The target is Crystal protein ET79 from Azospirillum ramasamyi.

Target sequence: MLMSFIFCFKLKSLIAQRRNEMASRSTLIKFQNETSVTLTLNYVTLQHGIWTDNMYPPQTIPPGGNASFQAESNGFMTGDQGTVQYLAGSEGIVELDFDNPFSGGNSYGGSAPKNYHLNWSGGGGNNATVVFTLTPASA

Starting nanobody, numbered sequentially along the chain: QVQLQESGGGLVQAGGSLRLSCVASGRTPGVYIDVWFRQAPGKERKFVAAIQGLRTEYAESVKGRFTISRDNAKNTVHLQMNSLKPEDTAVYYCHSQDAYTGKEYWGKGTQVTVSS

Predicted complex (target, then binder):
């Protein structure tokens, strides 16, 4: 949807008026590439929230490398929720899904191409840290 | 200073084809959602197609006839328009949104006219 509001000023004003009675939501995603292929960013979307400044998903993650990126809530009574996809060389799409809602428990998901496994751990709490790890499916 | 410049519009007979291009200049490398919109005289601007990475989306009225694509090396988005109909007549606008910050950029538009 491209009908934009200049909500940046209103969101900052609402946030400035809040005392410390409401915890912000954030999801720090650590993504470990334990494979021999370069991961190249394909797709990002946030259904809720914004990316934390200077903590964006990187364009590439080299073989054996890792990345850290963070989404955060951007309004009153909101969470962060999104999807990040990387191409695993020419072998297919790796998808990371996260949801840190204002109310209810956090949830995570994802998928990987046939020759890879994607696993994740952690991710509890309002200011969550979740680690996704991509590994080869065969030794 | 980011600028989007459309090209490739013109007059074409019904059933014909056109290929639109949108070149971005002054834009840092990044992840962008690139979109084509169109606006017929006296009507509201309507979504046509969008692309980010390998994912594409189309308005129902153009599915199977239009194809959006992106050439990252040239920082260019294309809209291949086949089997054109008089109802496709509109000004076509290139739009780009920074997927990280939400900042939006608009081109000035290019006229497409499909005669019967």
């Amino acid at each position: 949807m491209l009908m934009s509001f200049i909500f940046c000023f209103k969101l900052k004003s609402l946030i400035a008026q809040r005392r410390n009675e409401m915890a912000s939501r954030s999801t720090l995603i650590k993504f470990q590439n334990e494979t021999s292929v370069t991961l190249t960013l394909n797709y990002v979307t946030l259904q809720h929230g914004i990316w934390t400044d200077n903590m964006y998903p990187p364009q590439t993650i080299p073989p054996g490398g890792n990345a850290s990126f963070q989404a955060e809530s951007n309004g009153f009574m909101t969470g962060d929720q999104g999807t990040v996809q990387y191409l695993a060389g020419s072998e297919g799409i790796v998808e990371l899904d996260f949801d840190n809602p204002f109310s209810g428990g956090n949830s995570y998901g994802g998928s990987a191409p046939k020759n890879y496994h994607l696993n994740w751990s952690g991710g509890g709490g309002n200011n969550a840290t979740v680690v996704f790890t991509l590994t080869p499916a065969s030794a | 200073q980011v600028q989007l410049q459309e090209s490739g519009g013109g007059l074409v007979q019904a059933g014909g084809s056109l290929r639109l291009s949108c070149v971005a200049s002054g834009r840092t490398p990044g992840v962008y959602i690139d979109v084509w919109f169109r606006q017929a005289p006296g009507k509201e601007r309507k979504f046509v197609a969008a692309i980010q990475g390998l994912r594409t989306e189309y308005a129902e009225s153009v599915k199977g006839r239009f194809t959006i694509s992106r050439d990252n090396a040239k920082n260019t988005v294309h809209l291949q328009m086949n089997s054109l109909k008089p109802e496709d007549t509109a000004v076509y606008y290139c739009h780009s949104q920074d997927a990280y910050t939400g900042k939006e950029y608009w081109g000035k538009g290019t006229q497409v006219t499909v005669s019967s």

All structures and binding outcomes here are model predictions, and experiments might show something different.

Would Q52A, in CDR2 of the starting binder, be a gain or a loss for predicted binding? The starting design has no reliable pose, so Q52 has no assigned contacts.

Prediction: A loss. The candidate cannot be placed reliably either, so no contact explains the cost of trimming this glutamine.

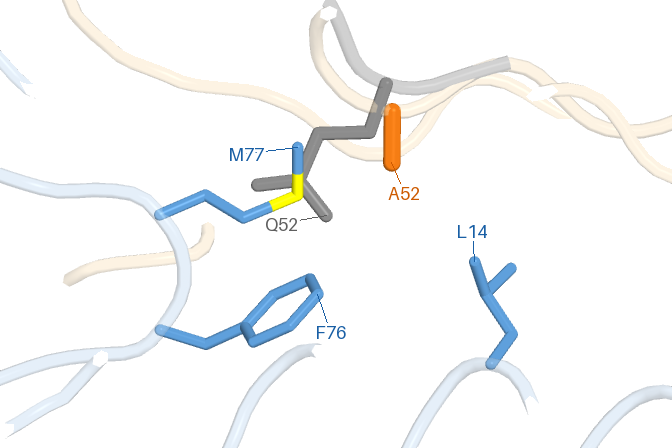
Q52A near target L14, F76 and M77, with the old side chain in gray, the new one in orange and target residues in blue. Here and below, any dashes link polar atoms that lie close in one sampled model; the text counts only contacts that most of the models share.

Indicate whether Y100G raises, lowers, or preserves predicted binding. Binder Y100, in CDR3, likewise has no assigned partners.

Prediction: Lowers it. The pose remains uncertain. Glycine removes an aromatic ring and loosens the backbone, and either change could be responsible.

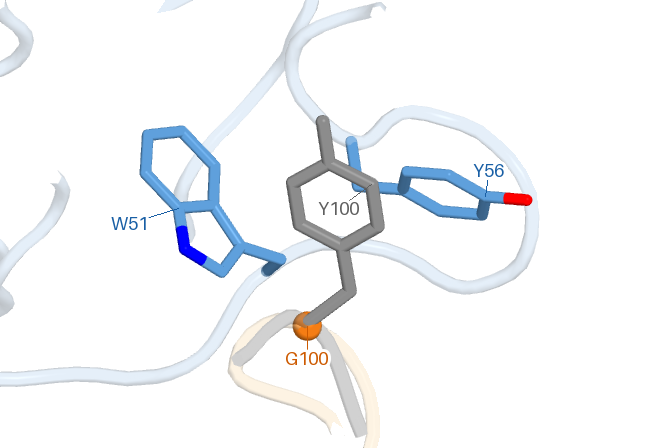
Y100G with target W51 and Y56.

For the candidate combining G53T in CDR2 with A99T in CDR3, indicate the direction of any change in modelled binding. Neither old residue has established contacts.

Prediction: Downward. Still no dependable pose emerges, and the effects of the two threonines cannot be separated.

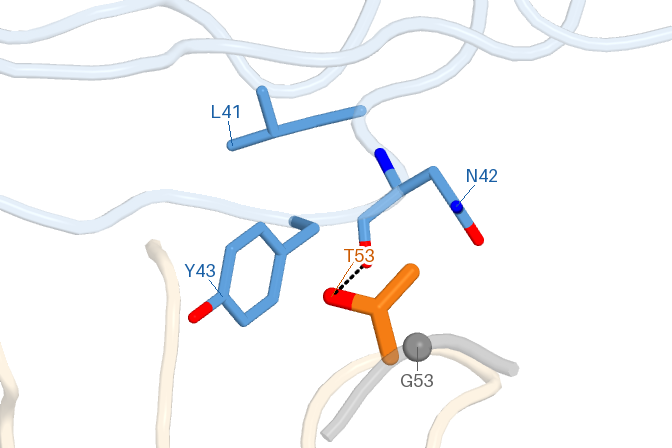
G53T with target L41, N42 and Y43.

Is predicted binding preserved, improved, or reduced following L54T? The contacts of this CDR2 leucine are also undetermined.

Prediction: Improved, and the candidate becomes the running best. A defined pose appears, in which binder T54 hydrogen-bonds to target N42 through both backbone and side chain and rests against N42 and L87. Threonine probably suits this spot because it offers a hydroxyl to the asparagine while keeping some nonpolar surface for the leucine.

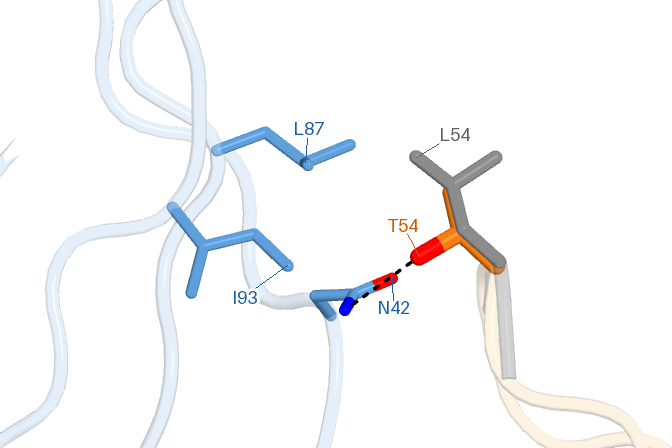
L54T with target N42, L87 and I93.

If you tried G53R in the running best, what would you expect the model to show? Binder G53 only grazes N42, on a strand of the target.

Prediction: A large decline. The pose is no longer reliable. Arginine's charged, bulky tip may be hard to accommodate beside this uncharged stretch of strand.

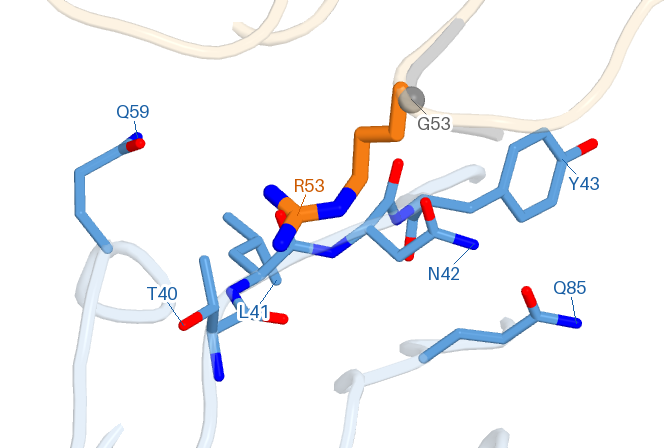
G53R with target T40, L41, N42, Y43, Q59 and Q85.

Would R55W be a gain or a loss for computed binding? Binder R55, in CDR2, lies against target F5 and Y43.

Prediction: A gain, and W55 is carried forward. The pose shifts, and the tryptophan sits against Y43. A neutral ring plausibly fits this aromatic patch better than a charged side chain, although it adds no new partner.

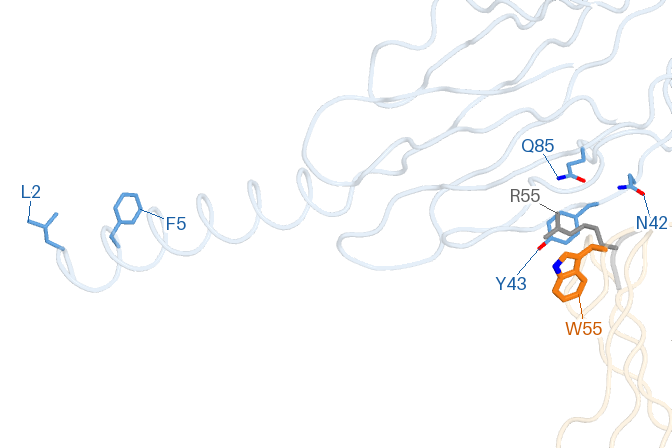
R55W with target L2, F5, N42, Y43 and Q85.

Indicate whether Q52N raises, lowers, or preserves modelled binding. Binder Q52 now leans on target Y43 and hydrogen-bonds to the backbone of V44.

Prediction: Lowers it sharply, leaving no trustworthy pose. Asparagine keeps the amide but is one carbon shorter, so it may fail to reach the target's backbone.

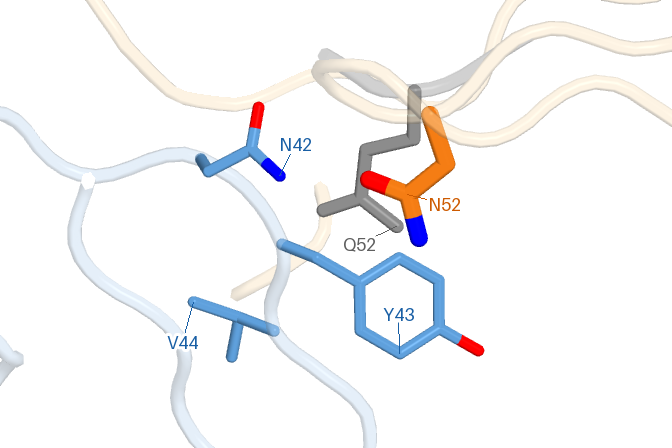
Q52N with target N42, Y43 and V44.

For the V31Y candidate, indicate the direction of any change in predicted binding. Binder V31, in CDR1, makes a nonpolar contact with target L41.

Prediction: Downward. The pose moves, and tyrosine still touches only L41. In this setting the larger ring seems to force an adjustment without earning additional contacts.

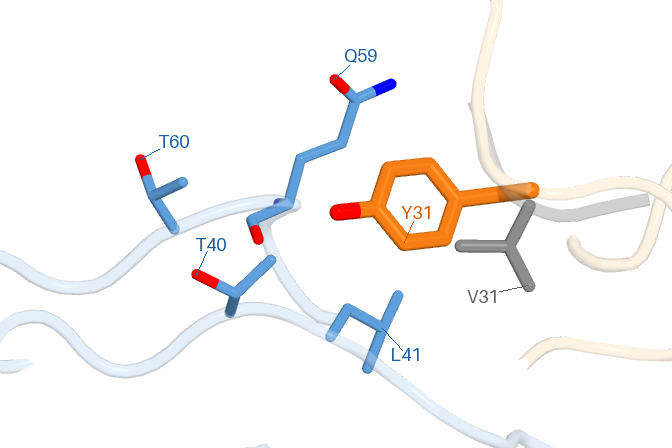
V31Y with target T40, L41, Q59 and T60.

Is computed binding preserved, improved, or reduced following Q52N, G53Y and Y100P together? Binder Q52 engages target Y43 and V44, and G53 brushes N42. Binder Y100 nestles against target L41, Y56 and P57 and hydrogen-bonds to the P57 backbone.

Prediction: Greatly reduced, with no dependable pose. Q52N was already very costly alone, so this says little about the other swaps, although proline would give up both the ring and the hydroxyl of Y100.

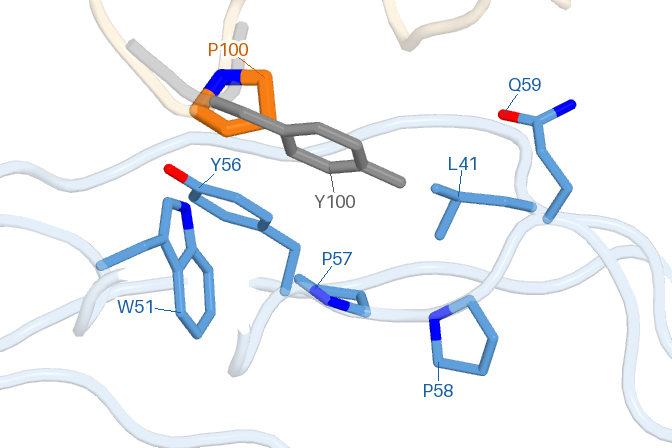
Y100P with target L41, W51, Y56, P57, P58 and Q59.

If you tried P29D and V31Y together in CDR1, what predicted outcome would you anticipate? Binder P29 has no lasting target contact, while V31 touches target L41.

Prediction: An improvement, and both swaps join the running best. Binder Y31 now hydrogen-bonds to the backbones of target L41 and N42 and lies against L41, N42 and Q59. The binder's G30 backbone gains a hydrogen bond to target Q59, and T54 gains contact with target L87.

Since V31Y alone was a loss in the same design, P29D makes the difference when tyrosine is present. D29 itself has no stable contact, so removing the rigid proline may let the loop seat the ring.

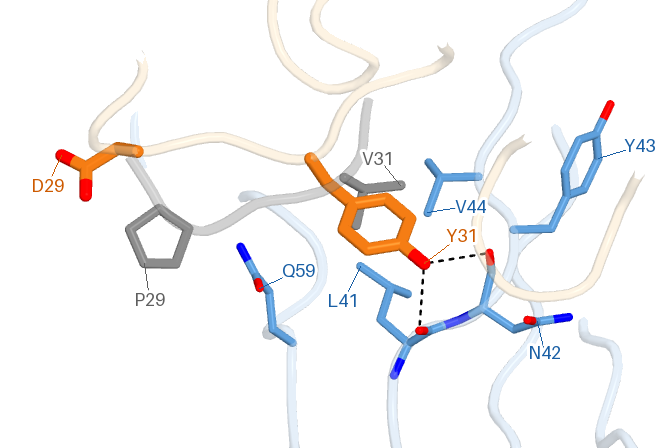
V31Y and P29D with target L41, N42, Y43, V44 and Q59.

Would Q52H be a gain or a loss for modelled binding? Binder Q52 retains its contact with target Y43 and its hydrogen bond to the V44 backbone.

Prediction: A large loss, and the pose becomes uncertain. Histidine can form hydrogen bonds, but its rigid ring probably cannot reproduce glutamine's reach and angle.

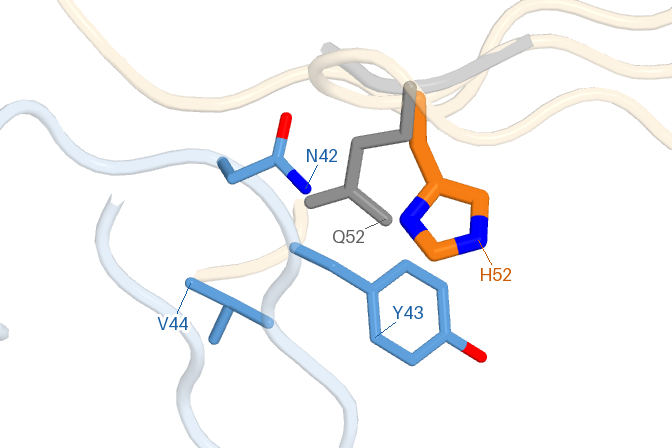
Q52H with target N42, Y43 and V44.

Indicate whether combining Y31E, A99L and T101S raises, lowers, or preserves predicted binding. Binder Y31 bonds to the target's L41 and N42 backbones and also touches Q59. In CDR3, A99 skims target V44 and W51, and T101 skims Y56.

Prediction: Lowers it greatly, with no reliable pose. Replacing a well-connected ring with a negative charge is a plausible cause, but the three swaps are not separated here.

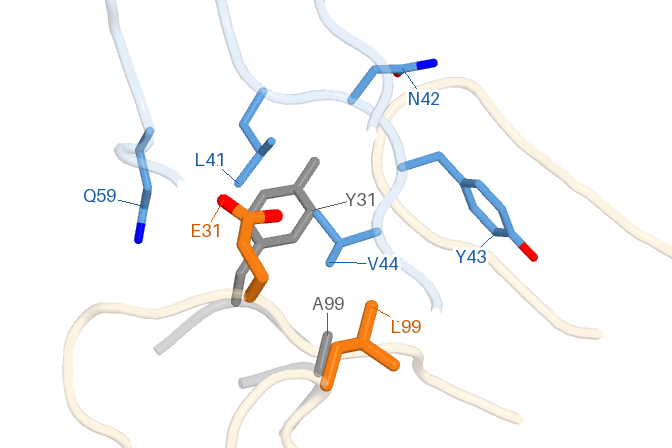
Y31E and A99L with target L41, N42, Y43, V44 and Q59.

For the G30Q candidate, indicate the direction of any change in computed binding. The backbone of binder G30 hydrogen-bonds to Q59, in a target loop.

Prediction: Downward. The pose shifts, Q30 finds no consistent partner, and binder Y31 also loses touch with target Q59. A long side chain here may disturb the loop shape that supports both contacts.

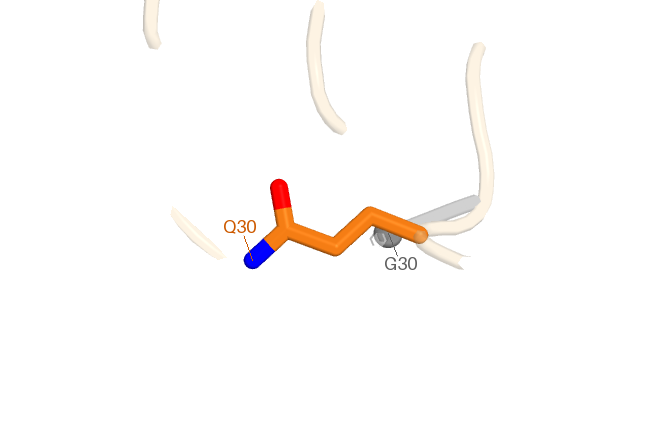
G30Q, with no target residue close enough to be drawn.

Is predicted binding preserved, improved, or reduced following Y31N? Binder Y31 lies against target L41, N42 and Q59, bonding to the backbones of the first two.

Prediction: Reduced. N31 keeps only the contact with L41. Although polar, asparagine is probably too short to make the backbone bonds that tyrosine does.

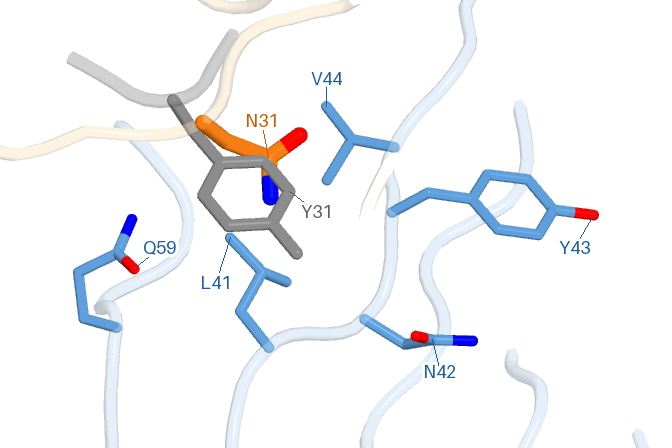
Y31N with target L41, N42, Y43, V44 and Q59.

If you tried Q52N now that the binder carries D29 and Y31, what would you expect from the model? Q52 still engages target Y43 and the V44 backbone.

Prediction: A large decline, again without a credible pose. The reworked CDR1 apparently cannot compensate for the shorter side chain.

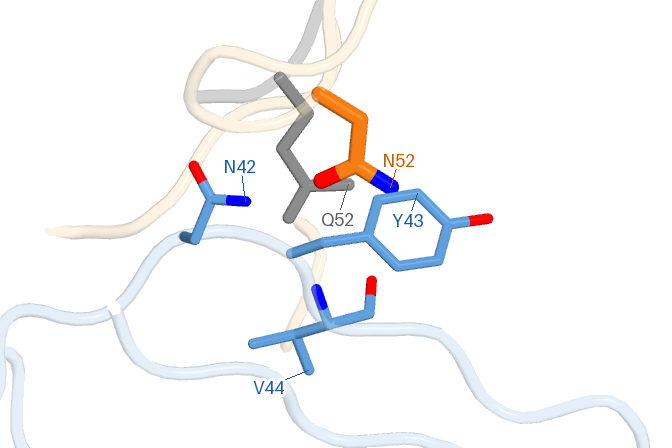
Q52N with target N42, Y43 and V44.

Would G30S, G53M and T101I together be a gain or a loss for predicted binding? Binder G30 bonds through its backbone to target Q59, G53 now shares a backbone-to-backbone hydrogen bond with target N42, and T101 only just reaches target Y56.

Prediction: A large gain, and all three are carried forward. In a shifted pose, S30 keeps the bond to Q59, M53 lies against N42 in place of the backbone bond, and I101 still only grazes Y56.

Binder D29 gains a backbone hydrogen bond to target Q59. Binder Y31 trades its bond to the target's L41 backbone for one to the Y43 backbone and gains contact with V44, while Y31 and T54 both stop packing against N42. The benefit may come from this overall reseating, and no single swap can be credited. Position 53 can evidently hold a long, neutral side chain.

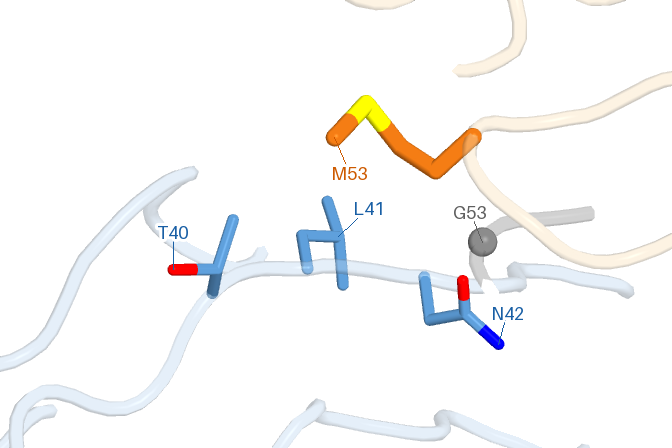
G53M with target T40, L41 and N42.

Indicate whether D29E with Y31V raises, lowers, or preserves modelled binding. The backbone of binder D29 bonds to target Q59. Binder Y31 touches target L41, V44 and Q59 and bonds to the N42 and Y43 backbones.

Prediction: Lowers it sharply. The pose shifts and E29 has no steady partner. V31 keeps L41 and Q59 but loses V44 and both hydrogen bonds, and binder M53 newly touches target L41. The missing tyrosine hydroxyl is a likely contributor, though D29E may share responsibility.

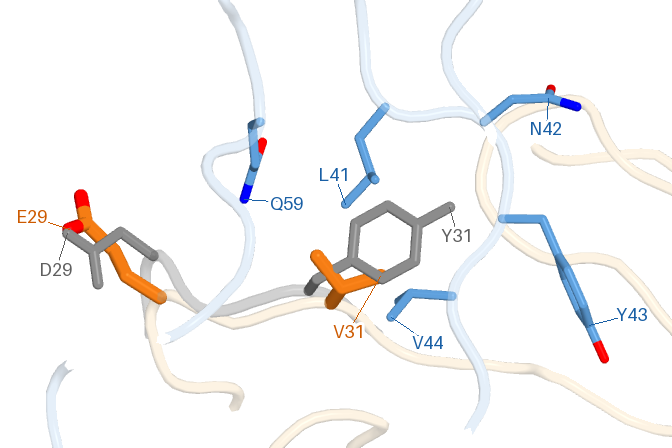
Y31V and D29E with target L41, N42, Y43, V44 and Q59.

The best design overall carries P29D, G30S, V31Y, G53M, L54T, R55W and T101I. It is predicted to bind far better than the starting nanobody, with a confidently modelled interface.

Final sequence: QVQLQESGGGLVQAGGSLRLSCVASGRTDSYYIDVWFRQAPGKERKFVAAIQMTWTEYAESVKGRFTISRDNAKNTVHLQMNSLKPEDTAVYYCHSQDAYIGKEYWGKGTQVTVSS

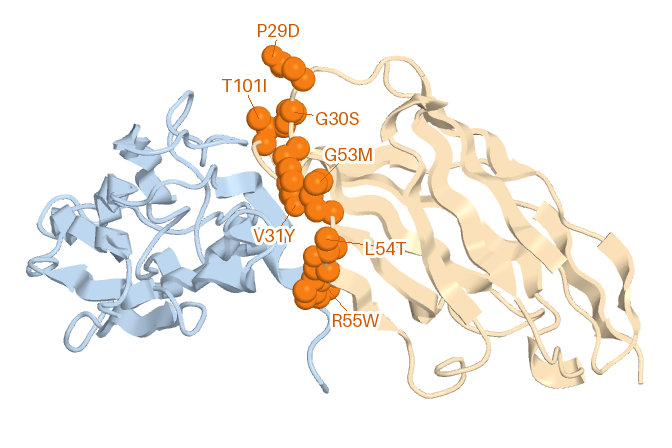
The whole final complex, with the target in pale blue, the binder in pale orange and side chains that differ from the start as orange spheres.

The predictions favor a binder that hydrogen-bonds along the target's L41 to V44 strand. They call for glutamine at binder position 52 to reach the V44 backbone, threonine at 54 to pair with N42, and tyrosine at 31 to bond to the N42 and Y43 backbones. That tyrosine helps only once P29 is replaced. Aspartate at 29 and a small residue at 30 accompany backbone bonds to target Q59, and methionine at 53 fits against N42.

Around this polar core, the predictions favor aromatic and nonpolar side chains. Binder W55 covers target F5 and Y43, while I33 and framework F37, neither of them varied, meet F5 and I6 in a target helix. Binder Y100 lies against target Y56 and P57 and bonds to the P57 backbone.

The predictions argue against alanine, asparagine or histidine at binder position 52, arginine at 53, glutamine at 30, glycine at 100, and exchanging a well-seated Y31 for a shorter side chain.